The target is a putative NrdI-like protein from the Terrabacteria group: MKIVYASRQGKTKELVQALGFDQTLQIESGQEVVNEPFVLFTYSDKVGETPDLVSQFLERNHQNLQAVVATGSLERHRETFCFGGQKVALKYGVPLLATINGRGSKTDEAKILEALAQLG

The starting binder is a nanobody, numbered sequentially along its chain: EVQLVESGGGVVQPGGSLRLSCAASGFTLSPKDMYWYRQAAGIERELIASIWGGAITAYVDSVKGRFTISRDNSENTMYLQMNSLRAEDTGLYYCTARERRVTSTTLTIKDYWGQGTLVTVSS

Structure prediction before any mutation:
């Protein structure tokens, strides 16, 4: 399982690290190329927007996108919670596997692993 | 054979409500990944709502707060509850089941489509 993630303040990175995947890639430039199927973990930028780096990355990689896990902040963006990841899922017609507040909980981690196993 | 059959379309005044249904049959395993699309005259078909695993939902901005996608526990029927309908919601509404096949190197997608159900919102 290849995991690609974007993280601004480290919370999404912490979640990905806690899940213990062997193959991860952090989006740093938006020019990275992934030639295999992957699941995207992304935060929301501004007011419920997909981060520009994520959008740039997906312009060249979306044909390999399997699914999205969205992170967001209920404290700061209750009404646009996880909209950045949701917009990716809708734009490319892929499953939205989870919506996660902040770094997420142990329960969130278990739900994500279960959802990833169900992707087949 | 796989079938998706939409129903519940009709004519309604602005501000009204409709509930669309999508009955799924013939799948070896119930699809987890289902969508509603709509198509207005002269426009390409647009994805408006998605549901995965019967629980995780997503909506485009134009329908958020007005439309609700849901799914029967048996996973044989998906629904779209449409409230506060507007003239621009007029169109043909399709349900879709999407199967993904993943190997270490490839992602293959197979879509199944219903015939569509017509929604007309007019004064």
């Amino acid at each position: 399982m290849k995991i690609v993630y974007a993280s601004r303040q480290g919370k999404t990175k912490e979640l990905v690290q806690a899940l213990g995947f062997d193959q991860t890639l952090q989006i740093e430039s938006g020019q990275e190329v992934v030639n295999e199927p992957f699941v995207l973990f992304t935060y929301s930028d501004k007011v419920g927007e997909t981060p520009d780096l994520v959008s740039q990355f997906l312009e060249r990689n979306h044909q390999n996108l399997q699914a999205v896990v969205a992170t967001g902040s209920l404290e700061r963006h209750r009404e646009t919670f996880c909209f950045g990841g949701q917009k990716v899922a809708l734009k490319y017609g892929v499953p939205l596997l989870a919506t996660i507040n902040g770094r997420g909980s142990k329960t969130d981690e278990a739900k994500i692993l279960e959802a990833l196993a169900q992707l087949g | 054979e796989v079938q998706l059959v939409e129903s519940g379309g009709g004519v309604v005044q602005p501000g009204g409500s409709l509930r669309l249904s999508c009955a799924a049959s013939g799948f070896t395993l119930s699809p987890k990944d289902m969508y509603w699309y709509r198509q207005a005259a002269g426009i390409e078909r647009e994805l408006i709502a998605s549901i995965w695993g019967g629980a995780i939902t997503a909506y485009v901005d134009s329908v958020k707060g007005r439309f609700t996608i849901s799914r029967d526990n048996s996973e044989n029927t998906m629904y779209l509850q449409m409230n506060s309908l507007r003239a621009e919601d007029t169109g043909l509404y399709y349900c879709t089941a999407r199967e993904r096949r993943v190997t270490s190197t490839t992602l293959t997608i197979k879509d199944y489509w219903g015939q569509g159900t017509l929604v007309t919102v007019s004064s």

None of these binders has been made or tested; all structures and outcomes are predictions.

The first candidate carries D33F/W52Y/T106S. In the starting binder, D33 in CDR1 rests on target P95, W52 in CDR2 covers target P95, L97, A115 and Q118, and T106 in CDR3 grazes target P37. How does predicted affinity change?

It falls sharply, and no reliable bound arrangement emerges. Shrinking the broad tryptophan ring may be costly, but the substitutions cannot be judged separately. The starting binder remains the reference, the best design so far on which each candidate is built.

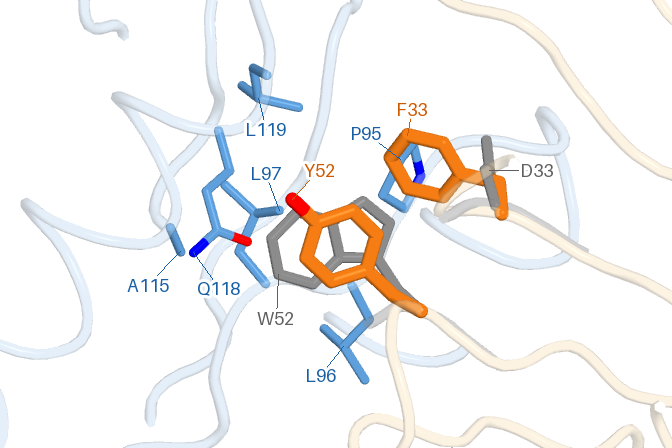
W52Y and D33F overlaid on the reference pose, with old side chains gray, new ones orange, and target residues including P95, L97, A115 and Q118 blue. Each close-up shows one of several predicted models, with close polar atoms joined by dashes; some don't hold up in repeat predictions, and the text doesn't count them.

Binder Y35, in CDR1, lies against target G93 and hydrogen-bonds to its backbone. Is the Y35H candidate predicted to bind more strongly or more weakly than the reference?

Much more weakly, with no dependable pose. Histidine is shorter and more polar than tyrosine, so it may miss the backbone while offering little nonpolar contact in return.

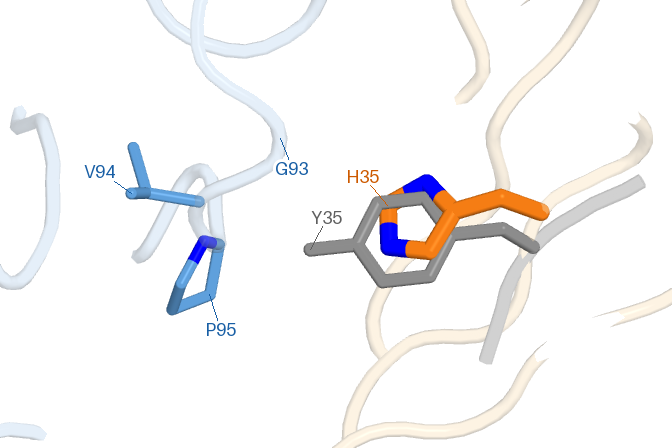
Y35H beside target G93, V94 and P95.

Binder D33 and Y35 meet target P95 and G93 respectively, while V102 in CDR3 touches target P37 and Q66. Weaker or stronger: the binder with D33F/Y35M/V102A?

Far stronger in the prediction, and this becomes the reference. F33 spreads across target G93, V94 and P95, M35 only brushes target G93, and A102 keeps target P37. Binder R100 gains target Q66, while W52 loses target A115. An aromatic ring plausibly suits the nonpolar patch around target P95 better than a charged aspartate, although no single substitution can take the credit.

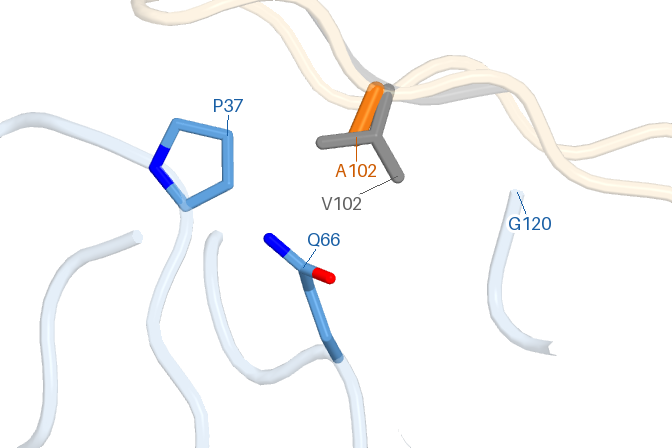
V102A with target P37, Q66 and G120.

Binder S104, in CDR3, only skims target E36 and P37. What does S104T do to predicted affinity?

It holds about steady, and the reference stands. Threonine makes the same faint contacts, so its extra methyl group probably has little to rest against.

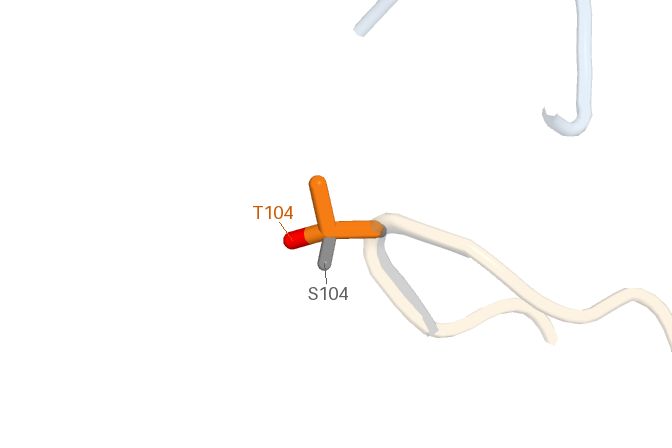
S104T, with no target residue near enough to draw.

Binder F33 covers target G93, V94 and P95, S50 in CDR2 grazes target L90, and T105 in CDR3 brushes target N35, E36 and P37. Is F33I/S50Y/T105W a stronger or weaker binder than the reference?

It is predicted to be far weaker, and cannot be placed on the target with confidence. Isoleucine may cover less than the flat phenylalanine ring, or the new aromatic side chains may crowd the interface.

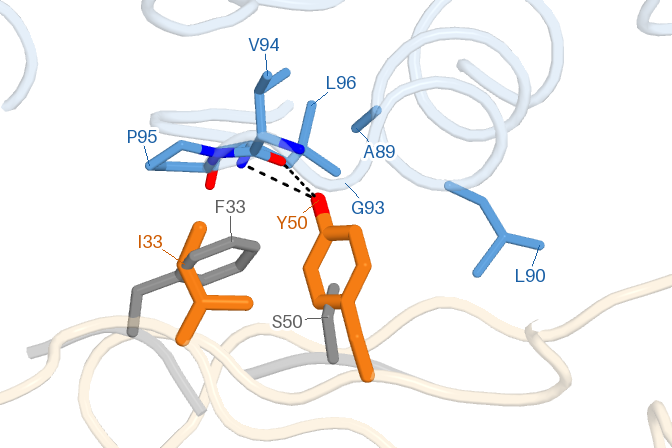
S50Y and F33I near target L90, G93, V94 and P95.

Binder M35 lightly touches target G93, A102 sits against target P37, and K110 in CDR3 has no lasting target contact. Weaker or stronger: the binder with M35Y/A102V/K110I?

Predicted binding is much weaker. V102 touches target P37 and Q66, and binder R98 gains packing against target G93 and a hydrogen bond to the backbone of target Y92. Neither Y35 nor I110 engages the target steadily. Tyrosine may fit poorly once F33 is present, but the contacts do not explain so large a loss.

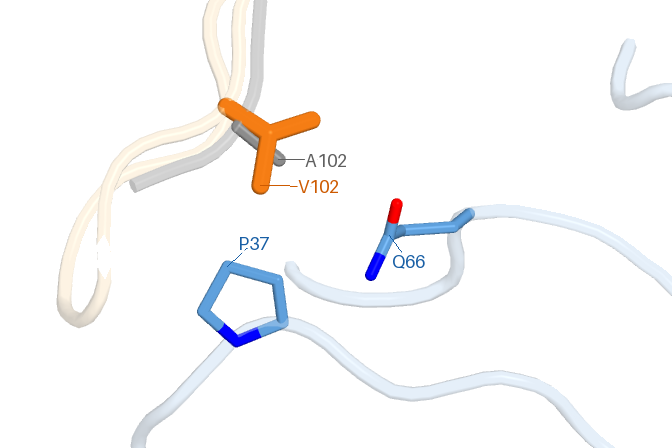
A102V beside target P37 and Q66.

In the binder's CDR3, R98 hydrogen-bonds to the backbone of target G93 and R100 leans on target Q66, while F33 in CDR1 spans target G93 to P95. How does predicted affinity respond to F33N/R98S/R100K?

It drops steeply. N33 keeps only target P95, S98 has no stable contact, and K100 meets target L119. Binder W52 regains target A115, but A102 loses target P37 and L107 loses target N64. Giving up both aromatic coverage and the R98 hydrogen bond is a likely cause.

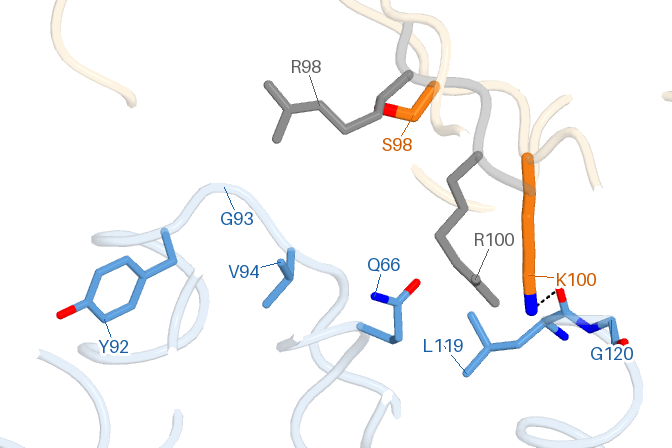
R100K and R98S with target Q66, G93 and L119.

In CDR2, binder I56 lies on target L96 and L97, and T57 grazes target Q86 and L96. Binder F33 still covers target G93 to P95. Is F33D/I56R/T57V expected to be stronger or weaker than the reference?

Far weaker, with no trustworthy pose. Aspartate and arginine both bring charge to nonpolar surfaces, where shedding their surrounding water would probably go uncompensated.

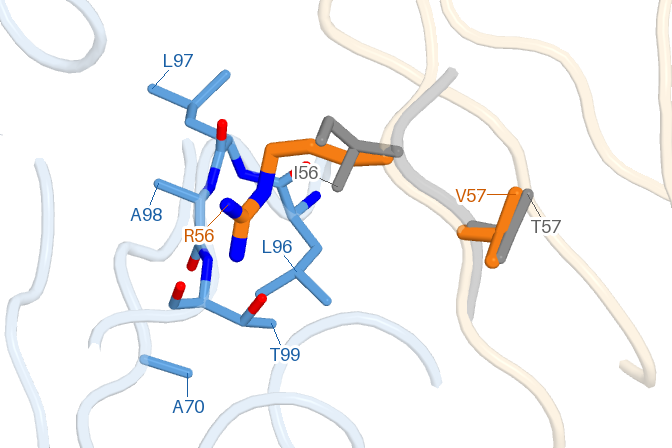
I56R and T57V overlaid on the reference pose, near target L96, L97 and A98.

Binder S50 makes only glancing contact with target L90, as do T103 in CDR3 with target P37 and T105 with target N35, E36 and P37. Weaker or stronger: the binder with S50G/T103R/T105H?

Much weaker, as modelled. G50 still grazes target L90, R103 finds no steady partner, H105 rests on target E36, and binder R100 gains a hydrogen bond to the backbone of target L65. These contacts leave the decline unexplained, though glycine might loosen the base of CDR2.

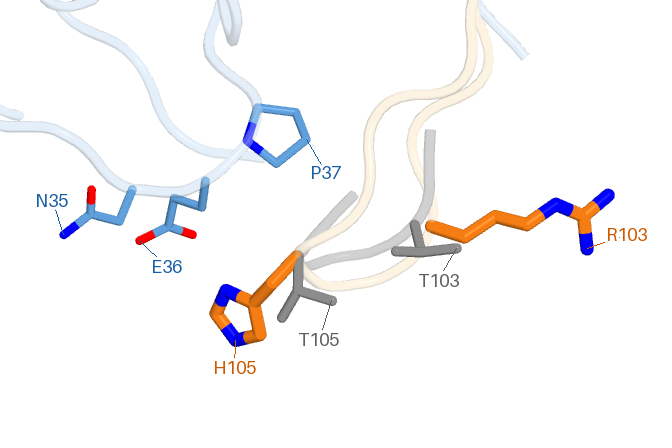
T105H and T103R beside target N35, E36 and P37.

Binder A102 rests on target P37, S104 skims target E36 and P37, and T105 skims those and target N35. What change in predicted affinity follows from A102V/S104G/T105N?

Essentially none, so the reference is kept. V102 holds target P37, G104 has no lasting contact, and N105 settles against target E36. This stretch of CDR3 appears to tolerate modest changes among small side chains.

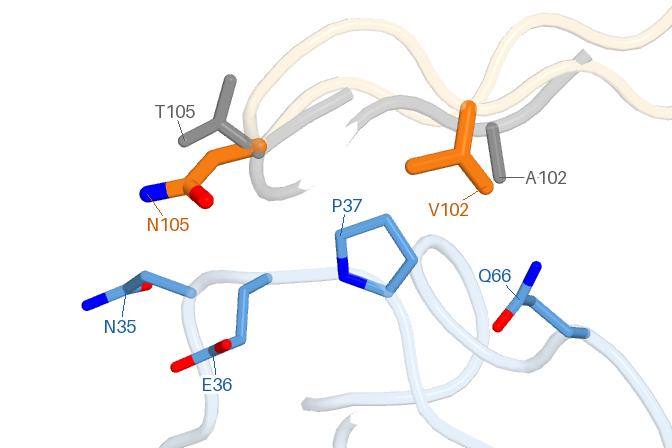
T105N and A102V with target N35, E36, P37 and Q66.

With binder S104 at the fringe of target E36 and P37, is the S104D candidate stronger or weaker than the reference?

Neither: predicted binding is about on par, and the substitution is not kept. D104 grazes the same residues, and binder R100 picks up target P95. The position is probably exposed enough for water to screen the new charge from target E36.

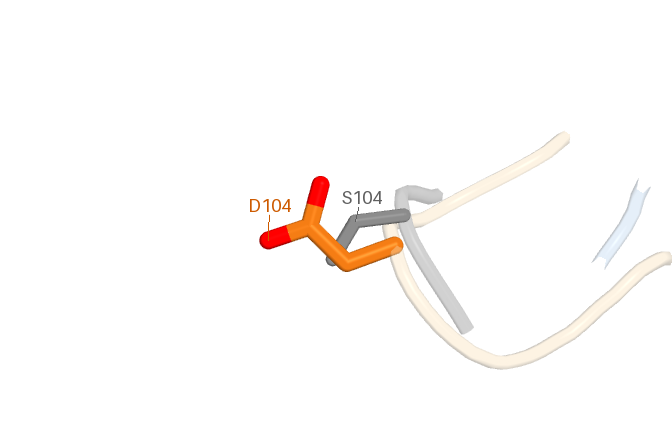
S104D, with no target residue within drawing distance.

Binder R100 leans against target Q66. Weaker or stronger: the binder with R100Q?

Stronger by prediction, making it the new reference. Q100 hydrogen-bonds to the backbone of target Q66. Binder A102 now touches that residue too, and forms a backbone-to-backbone hydrogen bond with target G120. This substitution acts alone, and its shorter, neutral amide seems to let the neighboring loop sit more snugly.

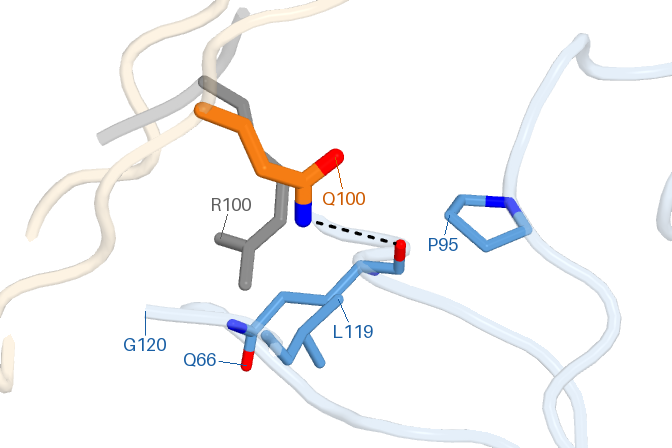
R100Q among target Q66, P95, L119 and G120.

Binder Y59, in CDR2, hydrogen-bonds through its backbone to target Q86. In CDR3, R101 brushes target G120 and T105 brushes target N35, E36 and P37. How does Y59H/R101K/T105R affect predicted affinity?

It stays about level, leaving the reference unchanged. Each new residue repeats its predecessor's contacts. A bond made by the backbone can survive a side-chain swap, and the other positions are probably too peripheral for these changes to matter.

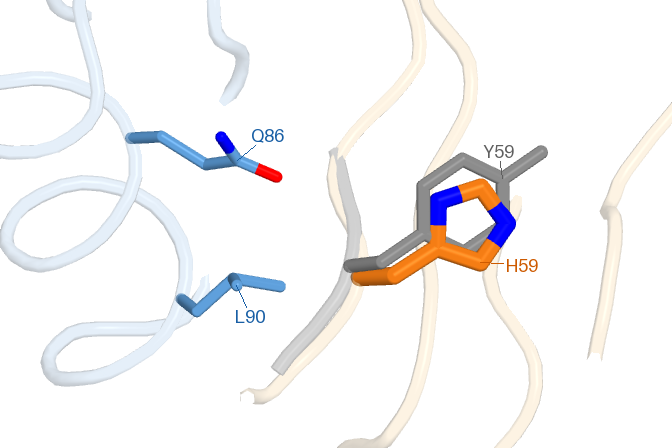
Y59H beside target Q86 and L90.

Binder Y59 has its backbone bond to target Q86, T105 skims target N35 to P37, and T106 grazes target P37. Is Y59F/T105E/T106I expected to bind more strongly or more weakly than the reference?

Neither; it roughly matches the reference, which stays. The backbone bond and the light contacts all persist. The tyrosine hydroxyl appears dispensable, and binder position 105 has now accepted either charge, which argues against an important salt bridge to target E36.

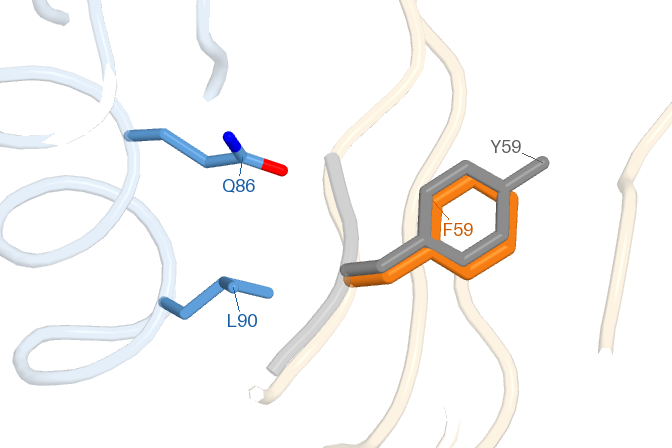
Y59F beside target Q86 and L90.

In the binder's CDR2, I56 contacts target L96 and L97, and A58 sits against target Q86 and L90. In CDR3, L107 meets target P37, N64 and Q66. Weaker or stronger: the binder with I56Y/A58Y/L107F?

Far weaker in the prediction, with no convincing bound pose. Each substitution puts an aromatic ring where a smaller side chain already reaches the target, so crowding is plausible, though its source cannot be singled out.

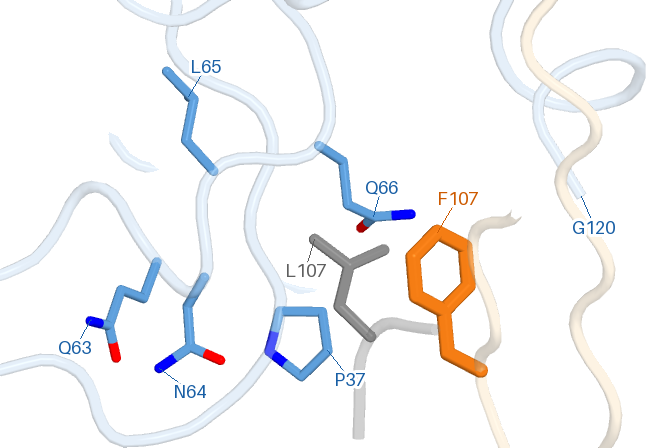
L107F overlaid on the reference pose, near target P37, N64 and Q66.

Binder W52 now stretches over target P95, L97, A115, Q118 and L119. What happens to predicted affinity with W52Q?

It falls a long way, and the binder has no reliable placement. A flexible, polar glutamine probably cannot replace the wide ring that bridges the target's loop and its last helix.

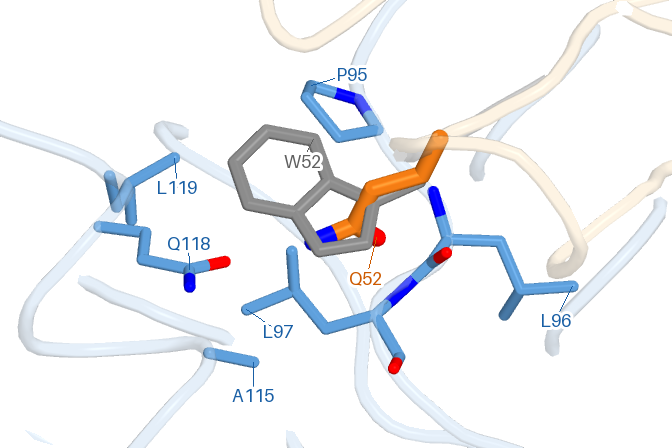
W52Q overlaid on the reference pose, with target P95, L97, A115, Q118 and L119.

Binder R98 hydrogen-bonds to the backbone of target G93, and T103 grazes target P37. Binder A102 touches target P37 and Q66 and shares a backbone hydrogen bond with target G120. Is R98V/A102N/T103V stronger or weaker than the reference?

It is predicted to be much weaker, and its pose is uncertain. Valine cannot supply the arginine side chain's hydrogen bond, and asparagine may fit badly in the alanine's close quarters. Either could contribute.

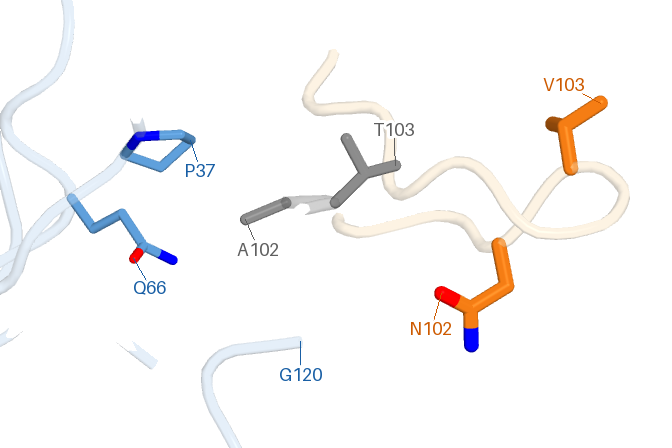
A102N and T103V overlaid on the reference pose, near target P37, Q66 and G120.

The best design overall carries D33F/Y35M/R100Q/V102A, has a confidently modelled interface, and is predicted to bind far better than the starting nanobody: EVQLVESGGGVVQPGGSLRLSCAASGFTLSPKFMMWYRQAAGIERELIASIWGGAITAYVDSVKGRFTISRDNSENTMYLQMNSLRAEDTGLYYCTAREQRATSTTLTIKDYWGQGTLVTVSS

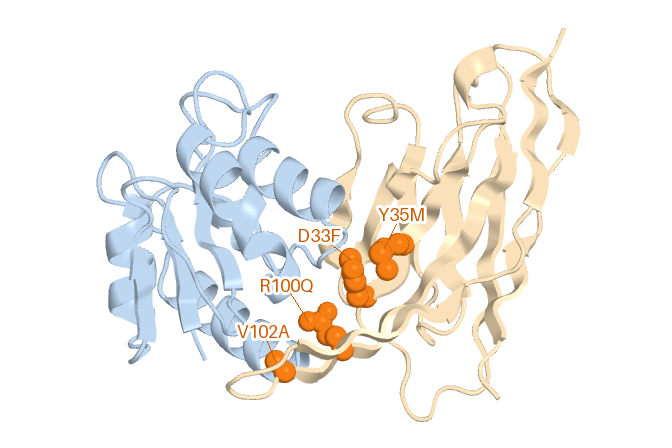
The whole final complex, with the target pale blue, the binder pale orange, and side chains that differ from the start as orange spheres.

The predictions favor a binder that covers the target's largely nonpolar stretch from G93 to L97, using phenylalanine at binder position 33, tryptophan at 52 and isoleucine at 56. The evidence is most direct for W52, since the others change only in combination. Methionine at binder position 35 accompanies F33 in the best designs.

Around this patch, the predictions favor hydrogen bonds to the target's backbone: from binder R98 to target G93, from a neutral Q100 to target Q66, and from the backbone of a small residue at 102 to target G120. A compact A58 and an aliphatic L107 add packing, as do the binder's framework residues L47 and V60 on target L90 and K64 on target F83. Binder positions 59, 101 and 104 to 106 accept several substitutions without predicted gain.

The changes to avoid are glutamine at binder position 52 and, at least in the starting design, histidine at 35. With less certainty, because they come in combination, the predictions also disfavor polar or charged residues at 33 and 56, loss of R98, and bulky rings at 50, 56, 58 and 107.